Scientist: The target is a hydrolase of the HAD superfamily-like protein from Thermosipho.

Target sequence: MEIVKKVSDIDFKKLIDKGYNFFIFDFDNTINLWKKEEIPEEIAKIFKFLFQNNSKILIVSNGKPRILNFSVETLWLAKKPLPFKFLRYIHKKYGNMKFNFVIIGDQLFTDMLFGVFINAYRIKIEPIDTSHEFFITKILRKFEKILLKFLKHMI

Starting minibinder: MKHYTREERRRMSLSGIFGIIRLFILVAAHGPDSPEGQRLLRIIETEMDILDYLLDVFAQQIAEENQ

Predicted structure:
């Protein structure tokens, strides 16, 4: 799990070069800062960069449906951390295609745990209080290993 | 250790996984930085250690069955 202060601190080119090709963003407190309900210009530049590099983008939110002023795919009422609505959406839209997911969000248990369930590279957008982050990160990494072990052996 | 059937292994594994998920949801409800959230996180750590060991036992039984 990687921790950054804001979305613009993420080196997306490096992630693309490592083979990541599907970028999942939480909406509230990650993209929709100060409840303006518009995508900041900096984020729009990042989305254009990702599109130009043939990456997929999906906003995944537990919130109720809203109309955005930006043309990007969004999954509302996603029920994070549970992966089921996301996986159903991916299957409906892309069939059995495989992707290397990145999840970007500010909530450790909804976004990062969701990322564990879908085997995503996890990037946490962080407020400044980090006193408990190491313990939580350790637990989330361990749960990811347990899930992978279960999936490997319990086909 | 007892030899578990394929169905028992799957049921026990899923029960452990969903039990841990329920505990994570409770941590989210209380807040991870709260005293109750921290207590629940320590319980999750213990439950994960138990499940991790159990999955190793199941993996060994599956490997023996495939020989």
């Amino acid at each position: 799990m990687e921790i950054v202060k804001k979305v613009s601190d993420i080196d997306f080119k490096k992630l693309i070069d490592k083979g990541y090709n599907f970028f999942i963003f939480d909406f509230d407190n990650t993209i929709n800062l100060w409840k303006k309900e518009e995508i900041p210009e900096e984020i729009a530049k990042i989305f254009k960069f990702l599109f130009q590099n043939n990456s997929k983008i999906l906003i995944v939110s537990n919130g109720k449906p809203r109309i955005l002023n930006f043309s990007v795919e969004t999954l509302w009422l996603a029920k994070k951390p549970l992966p089921f609505k996301f996986l159903r959406y991916i299957h409906k839209k892309y069939g059995n295609m495989k992707f290397n997911f990145v999840i970007i969000g500010d909530q450790l248990f909804t976004d990062m745990l969701f990322g564990v369930f879908i085997n995503a590279y996890r990037i946490k957008i962080e407020p400044i209080d980090t006193s408990h982050e190491f313990f939580i990160t350790k637990i989330l990494r361990k749960f990811e290993k347990i899930l992978l072990k279960f999936l490997k052996h319990m086909i | 250790m007892k030899h578990y059937t394929r169905e028992e292994r799957r049921r026990m594994s899923l029960s452990g996984i969903f039990g841990i998920i329920r505990l994570f949801i409770l941590v989210a409800a209380h807040g991870p930085d709260s005293p109750e959230g921290q207590r629940l996180l320590r319980i999750i750590e213990t439950e994960m250690d138990i499940l991790d060991y159990l999955l190793d036992v199941f993996a060994q039984q599956i490997a023996e069955e495939n020989q």

Colleague: All structures and binding effects discussed here are computed predictions, not measurements.

Scientist: What does L14V do to the binder?

Colleague: It ranks about the same, so the starting design remains the incumbent, our best so far. Leucine and valine at this helix 1 position both rest against target F150, which suggests that a shorter hydrophobic side chain is enough.

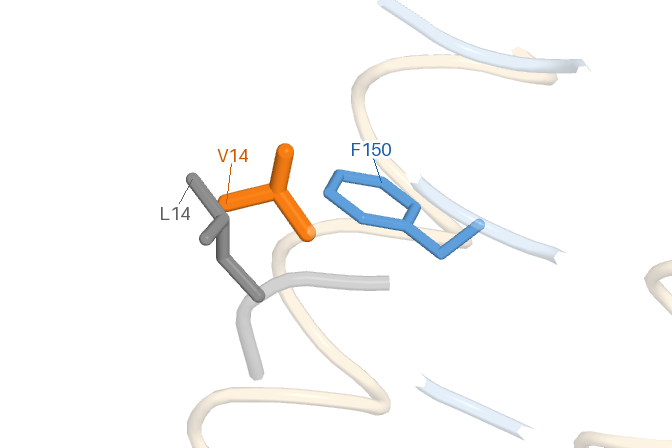
L14V beside target F150, with the old side chain gray, the new one orange and target residues blue. Dashes in these pictures mark polar contacts in a single prediction; the discussion ignores those that don't recur across predictions.

Scientist: How about R10V/L55E?

Colleague: That is a far poorer predicted binder. In the incumbent, R10 on helix 1 grazes target M154 and I155, while L55 on helix 2 lies against target K149 and F150. The variant cannot be placed reliably, so its contacts are unknown. Burying a charged glutamate beside an aromatic ring may be costly, though the pair alone cannot establish that.

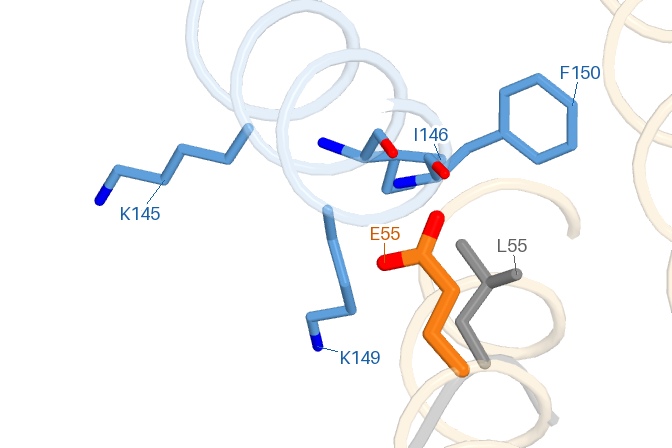
L55E overlaid on the earlier design's pose, with target K145, I146, K149 and F150.

Scientist: And D49Q/A59Y, both on helix 2?

Colleague: The ranking is essentially unchanged. Neutral glutamine gives up the salt bridge from binder D49 to target K142, and tyrosine meets target H153 as alanine does. Either the bridge matters little or the larger ring compensates.

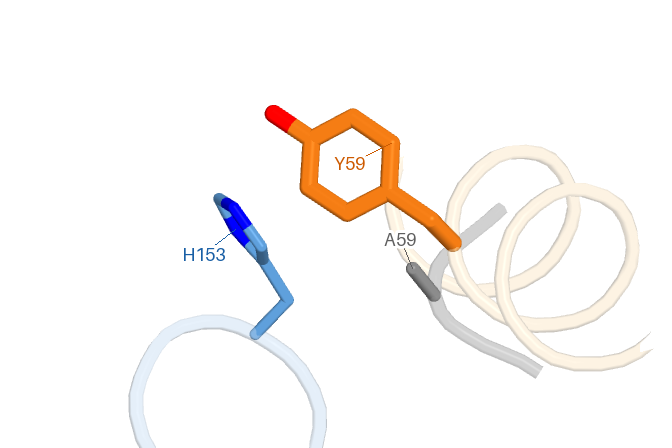
A59Y next to target H153.

Scientist: What happens with R9V/R42L?

Colleague: It ranks worse. On helix 1, V9 settles against target M154, which arginine only brushes. On helix 2, L42 keeps arginine's contact with target F135, but binder Q38 loses target H132. Trading these charges for hydrophobic groups brings no net benefit, and neither substitution can be singled out.

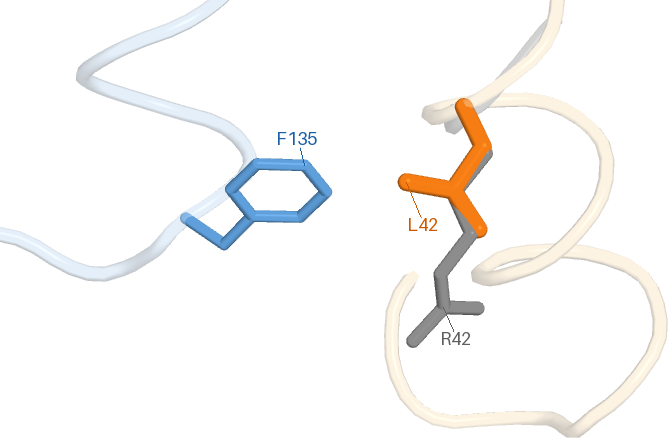
R42L and target F135, with the old binder overlaid on the new pose.

Scientist: Where does R10I/M48I land?

Colleague: About level with the incumbent. Binder I10 skims target M154. On helix 2, I48 retains methionine's contacts with target K142, F143 and I146 but loses I139. Binder E45 picks up that contact and a salt bridge to target K142, so gains and losses may cancel.

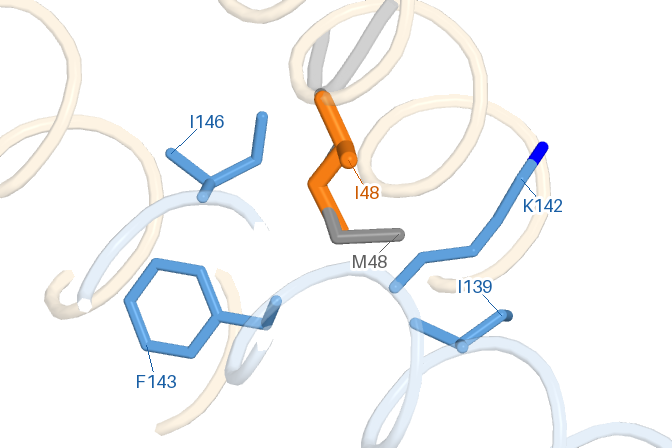
M48I among target I139, K142, F143 and I146.

Scientist: What about R10I alone?

Colleague: Predicted binding hardly moves. Arginine only grazes target M154 and I155, and isoleucine only M154, so there seems little to gain or lose at this edge of the interface.

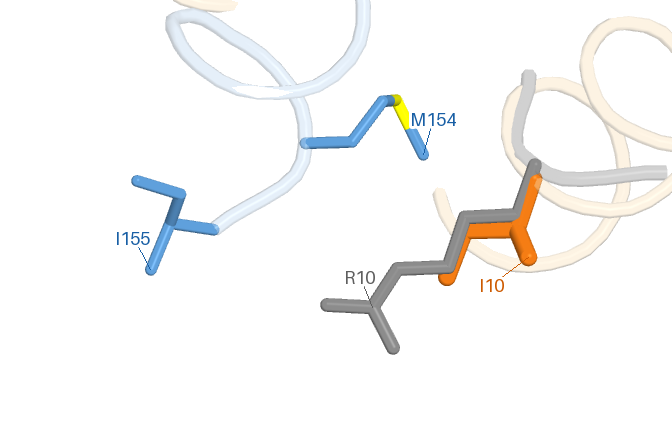
R10I near target M154 and I155.

Scientist: And R10V alone?

Colleague: It also ranks about the same, with valine just reaching target M154. Since this substitution is tolerated by itself, L55E is the likely cause of the large drop with R10V/L55E.

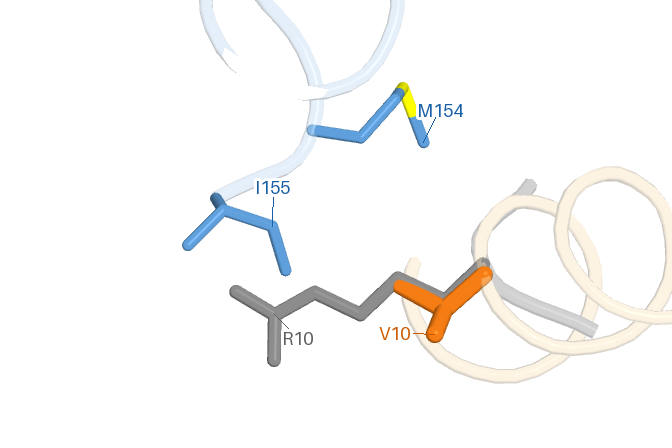
R10V near target M154 and I155.

Scientist: How does R10I/L55I compare?

Colleague: It is a comparable predicted binder. Binder I10 again skims target M154, and I55 preserves leucine's contacts with target K149 and F150. In this design, either isomer appears able to cover the lysine's hydrocarbon stem and the aromatic ring.

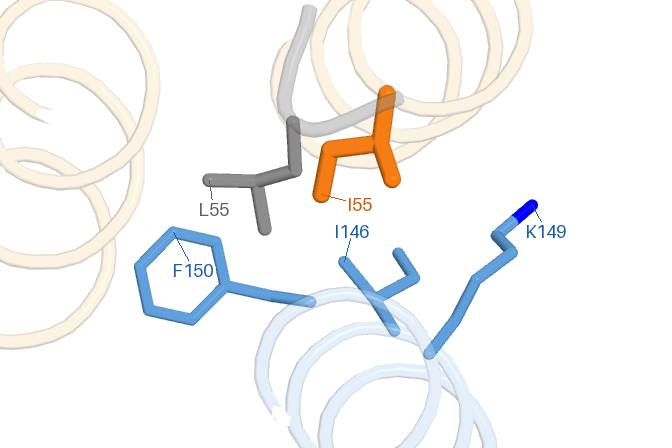
L55I with target I146, K149 and F150.

Scientist: What does V27M do on helix 1?

Colleague: The ranking holds steady, and the starting design is still the incumbent. Methionine touches target F109 as valine does, while binder R42 loses its contact with target F135. The longer side chain finds no new partner.

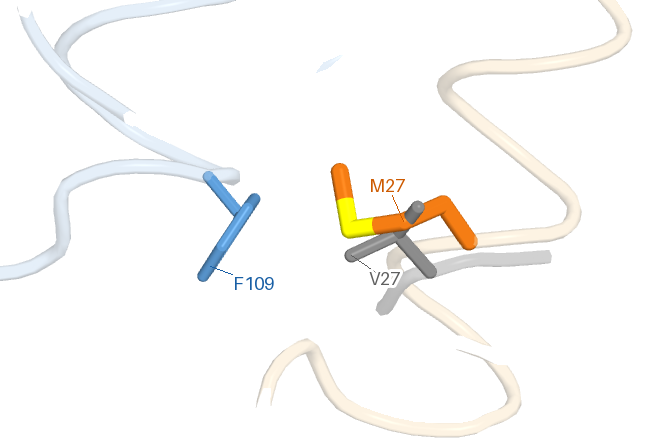
V27M beside target F109.

Scientist: And S15D, on the same helix?

Colleague: This design is predicted to bind more tightly and becomes the incumbent, so D15 carries forward. Neither serine nor aspartate has a stable contact with the target. Elsewhere, P32 in the binder's loop gains a backbone hydrogen bond to target H132, while binder I21, F24 and L41 lose target F143, L140 and I136, respectively. Aspartate might alter how the helix sits, but the contacts do not explain the gain.

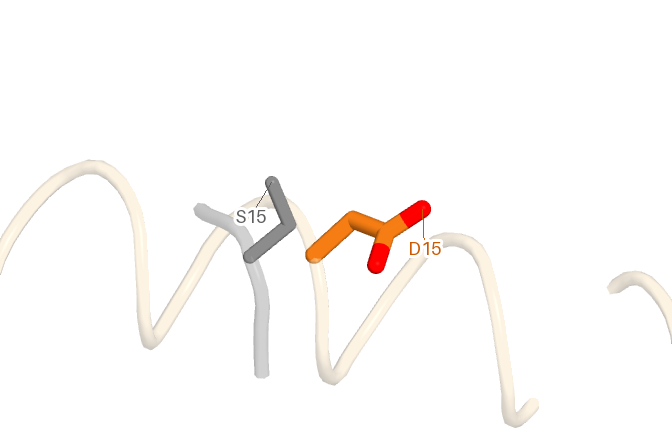
S15D, with no target residue close enough to draw.

Scientist: What comes of G16W/F24M?

Colleague: It ranks far worse. Both sit on helix 1, where position 16 has no lasting target contact as glycine or tryptophan. Binder F24 nestles among target F109, L113, I139 and F143, and methionine keeps all but I139. Binder P32 also loses target F109 and its hydrogen bond to H132, and binder E45 loses a salt bridge to target K138, despite some new packing elsewhere. A broad ring may fill this hydrophobic patch better than a flexible chain, but the bulky tryptophan could also disturb the binder.

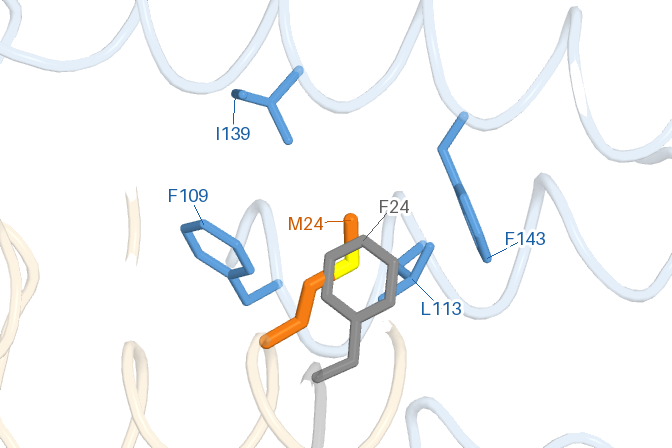
F24M among target F109, L113, I139 and F143.

Scientist: How does F18E fare?

Colleague: It ranks neither better nor worse. This helix 1 position has no steady partner on the target before or after, which may be why it accepts a charge. Binder D52 stops touching target K142, at no evident cost.

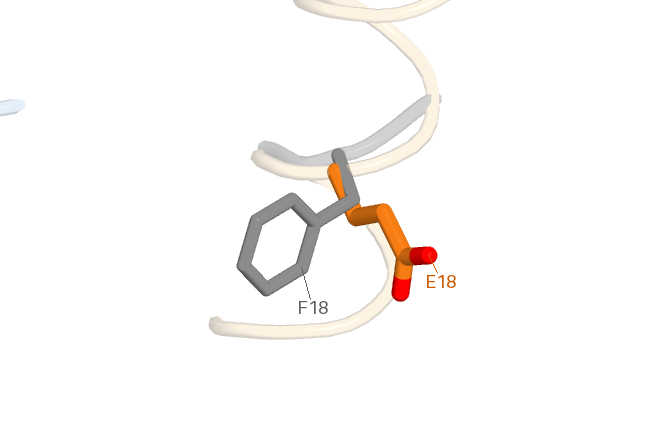
F18E, with no target residue near enough to show.

Scientist: What about Y53F on helix 2?

Colleague: Predicted binding is much the same, so the incumbent stays. Neither ring engages the target consistently, and removing the hydroxyl leaves the contacts as they are.

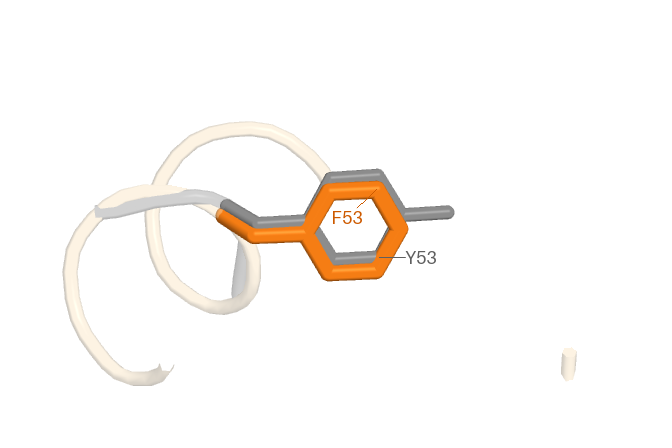
Y53F, with no target residue within drawing range.

Scientist: And L41S/A59T?

Colleague: That design is predicted to bind more weakly. On helix 2, L41 lies against target F135 and I139, whereas the small, polar serine reaches only F135. Binder R42 loses target F135 as well. Binder T59 keeps alanine's contact with target H153 and adds a hydrogen bond to it. Lost hydrophobic coverage plausibly outweighs that bond, although neither substitution appears alone.

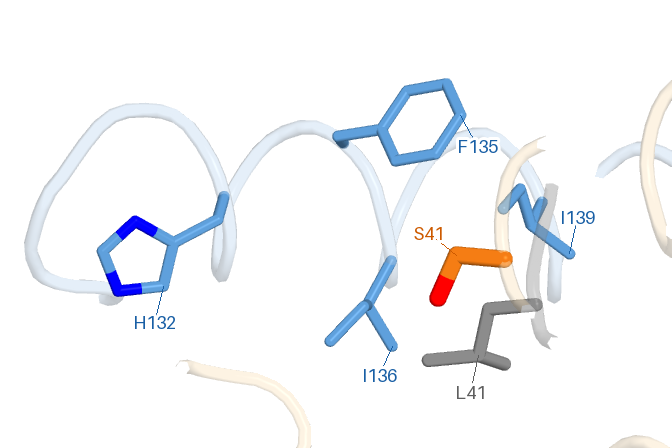
L41S with target H132, F135, I136 and I139.

Scientist: Where does A28F/D49Q rank?

Colleague: Worse than the incumbent. On helix 1, A28 touches target F109, while phenylalanine instead reaches target K80, P81, T110 and I136. Its neighbors shift, making some new contacts, but binder I21, F24 and V27 lose target F117, L113 and F109, respectively. D49Q again removes the salt bridge to target K142. Because that loss is tolerated alongside A59Y, the bulk of F28 is the likelier cause, though this remains an inference.

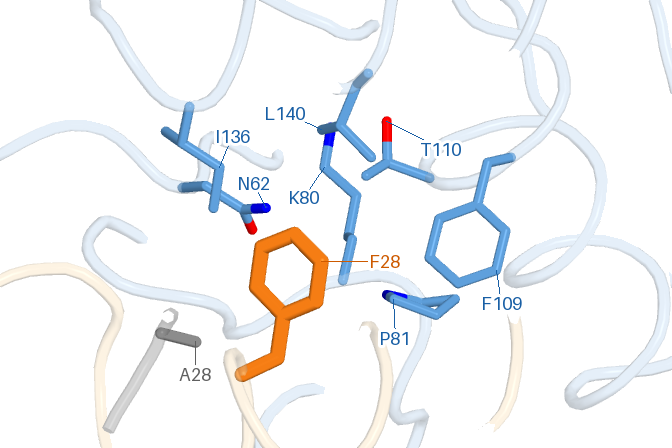
A28F with target residues including K80, P81, F109, T110 and I136.

Scientist: What does L54M change?

Colleague: Very little in the ranking. Neither leucine nor methionine at this helix 2 position holds a target contact, and exchanging similarly sized hydrophobic groups appears harmless.

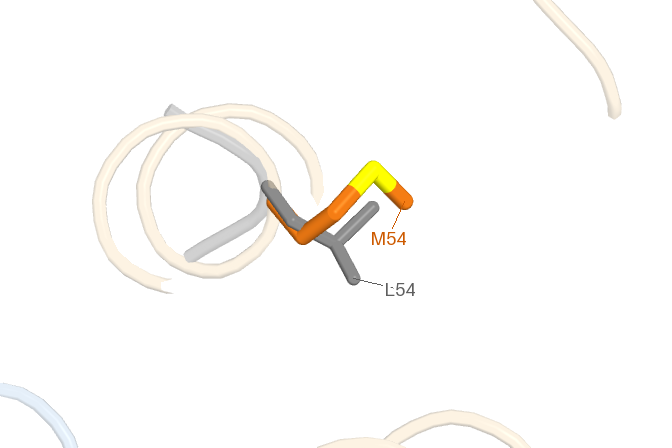
L54M, with no target residue close enough to appear.

Scientist: How about M48L/Y53F?

Colleague: It is a better predicted binder and takes over as the incumbent, carrying both substitutions forward. Binder L48 keeps target K142 and F143 but gives up methionine's contacts with I139 and I146, and binder F53 still has no steady target partner. Binder E45 gains packing and a salt bridge with target K142, and binder D52 shifts its packing from target K142 to K145.

Y53F alone makes no clear difference, which points to M48L, at least in the presence of F53. M48I also comes with that E45 bridge yet brings no gain, so the bridge is an incomplete explanation. Leucine may help because it is less flexible than methionine and suits a helix better than isoleucine.

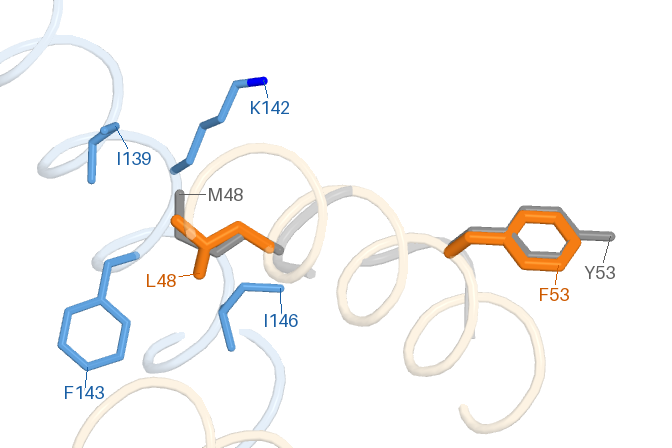
M48L/Y53F with target I139, K142, F143 and I146.

Scientist: What does L55I do to this incumbent?

Colleague: It is predicted to bind far more weakly. Here binder L55 rests on target I146 and K149, and isoleucine retains only K149. Binder D52 loses its packing against target K145, although binder L41 and L48 gain target I136 and I146, respectively. The same substitution is tolerated in R10I/L55I, where position 55 faces target F150 and K149. Isoleucine branches closer to the backbone and may fit that arrangement but not this one, though the contacts hardly account for so large a drop.

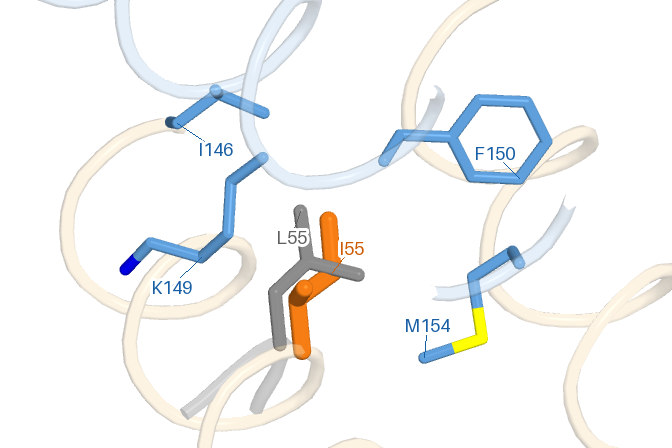
L55I with target I146, K149, F150 and M154.

Scientist: Which design is best overall?

Colleague: The one carrying S15D/M48L/Y53F. It ranks far better than the start, and its interface is predicted with confidence.

Final sequence: MKHYTREERRRMSLDGIFGIIRLFILVAAHGPDSPEGQRLLRIIETELDILDFLLDVFAQQIAEENQ

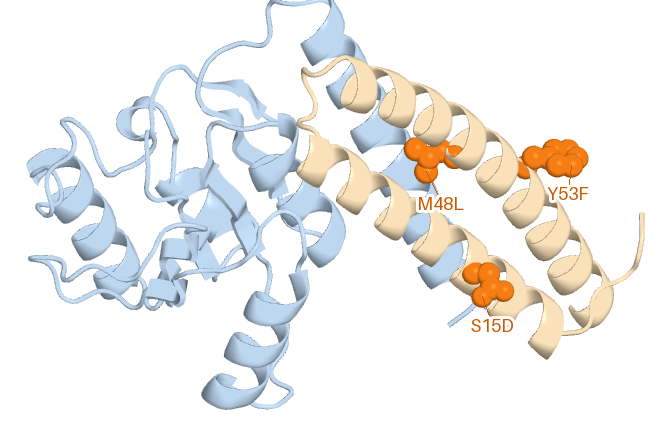
The whole final complex, with the target pale blue, the binder pale orange and the S15D/M48L/Y53F side chains as orange spheres.

Scientist: So what does this target want from a binder?

Colleague: The predictions favor a hydrophobic face bordered by acidic side chains. On binder helix 1, aromatic F24 sits among target F109, L113, I139 and F143. Aliphatic binder residues L14, I17, I20 and I21 cover target F150, L147, F143 and F117, and small A28 fits against target F109. On helix 2, leucines are favored at 41, 48 and 55, facing target I139, F143 and I146, respectively.

Alongside them, binder E45, D49, D52 and D56 pair with the target's row of lysines, K138, K142, K145 and K149, though the D49 bridge may be dispensable. The binder's loop residues P32 and D33 hydrogen-bond to target H132. Aspartate is favored at binder position 15 despite having no steady target contact, while positions 10, 14, 18, 27, 53 and 54 tolerate the substitutions tried.

The predictions argue against glutamate at binder position 55 and, less certainly because the evidence comes from paired substitutions, against serine at 41, a bulky ring at 28 or losing the ring at 24. They also favor keeping leucine's exact shape at 55, where an isomer tolerated in one design is costly in another.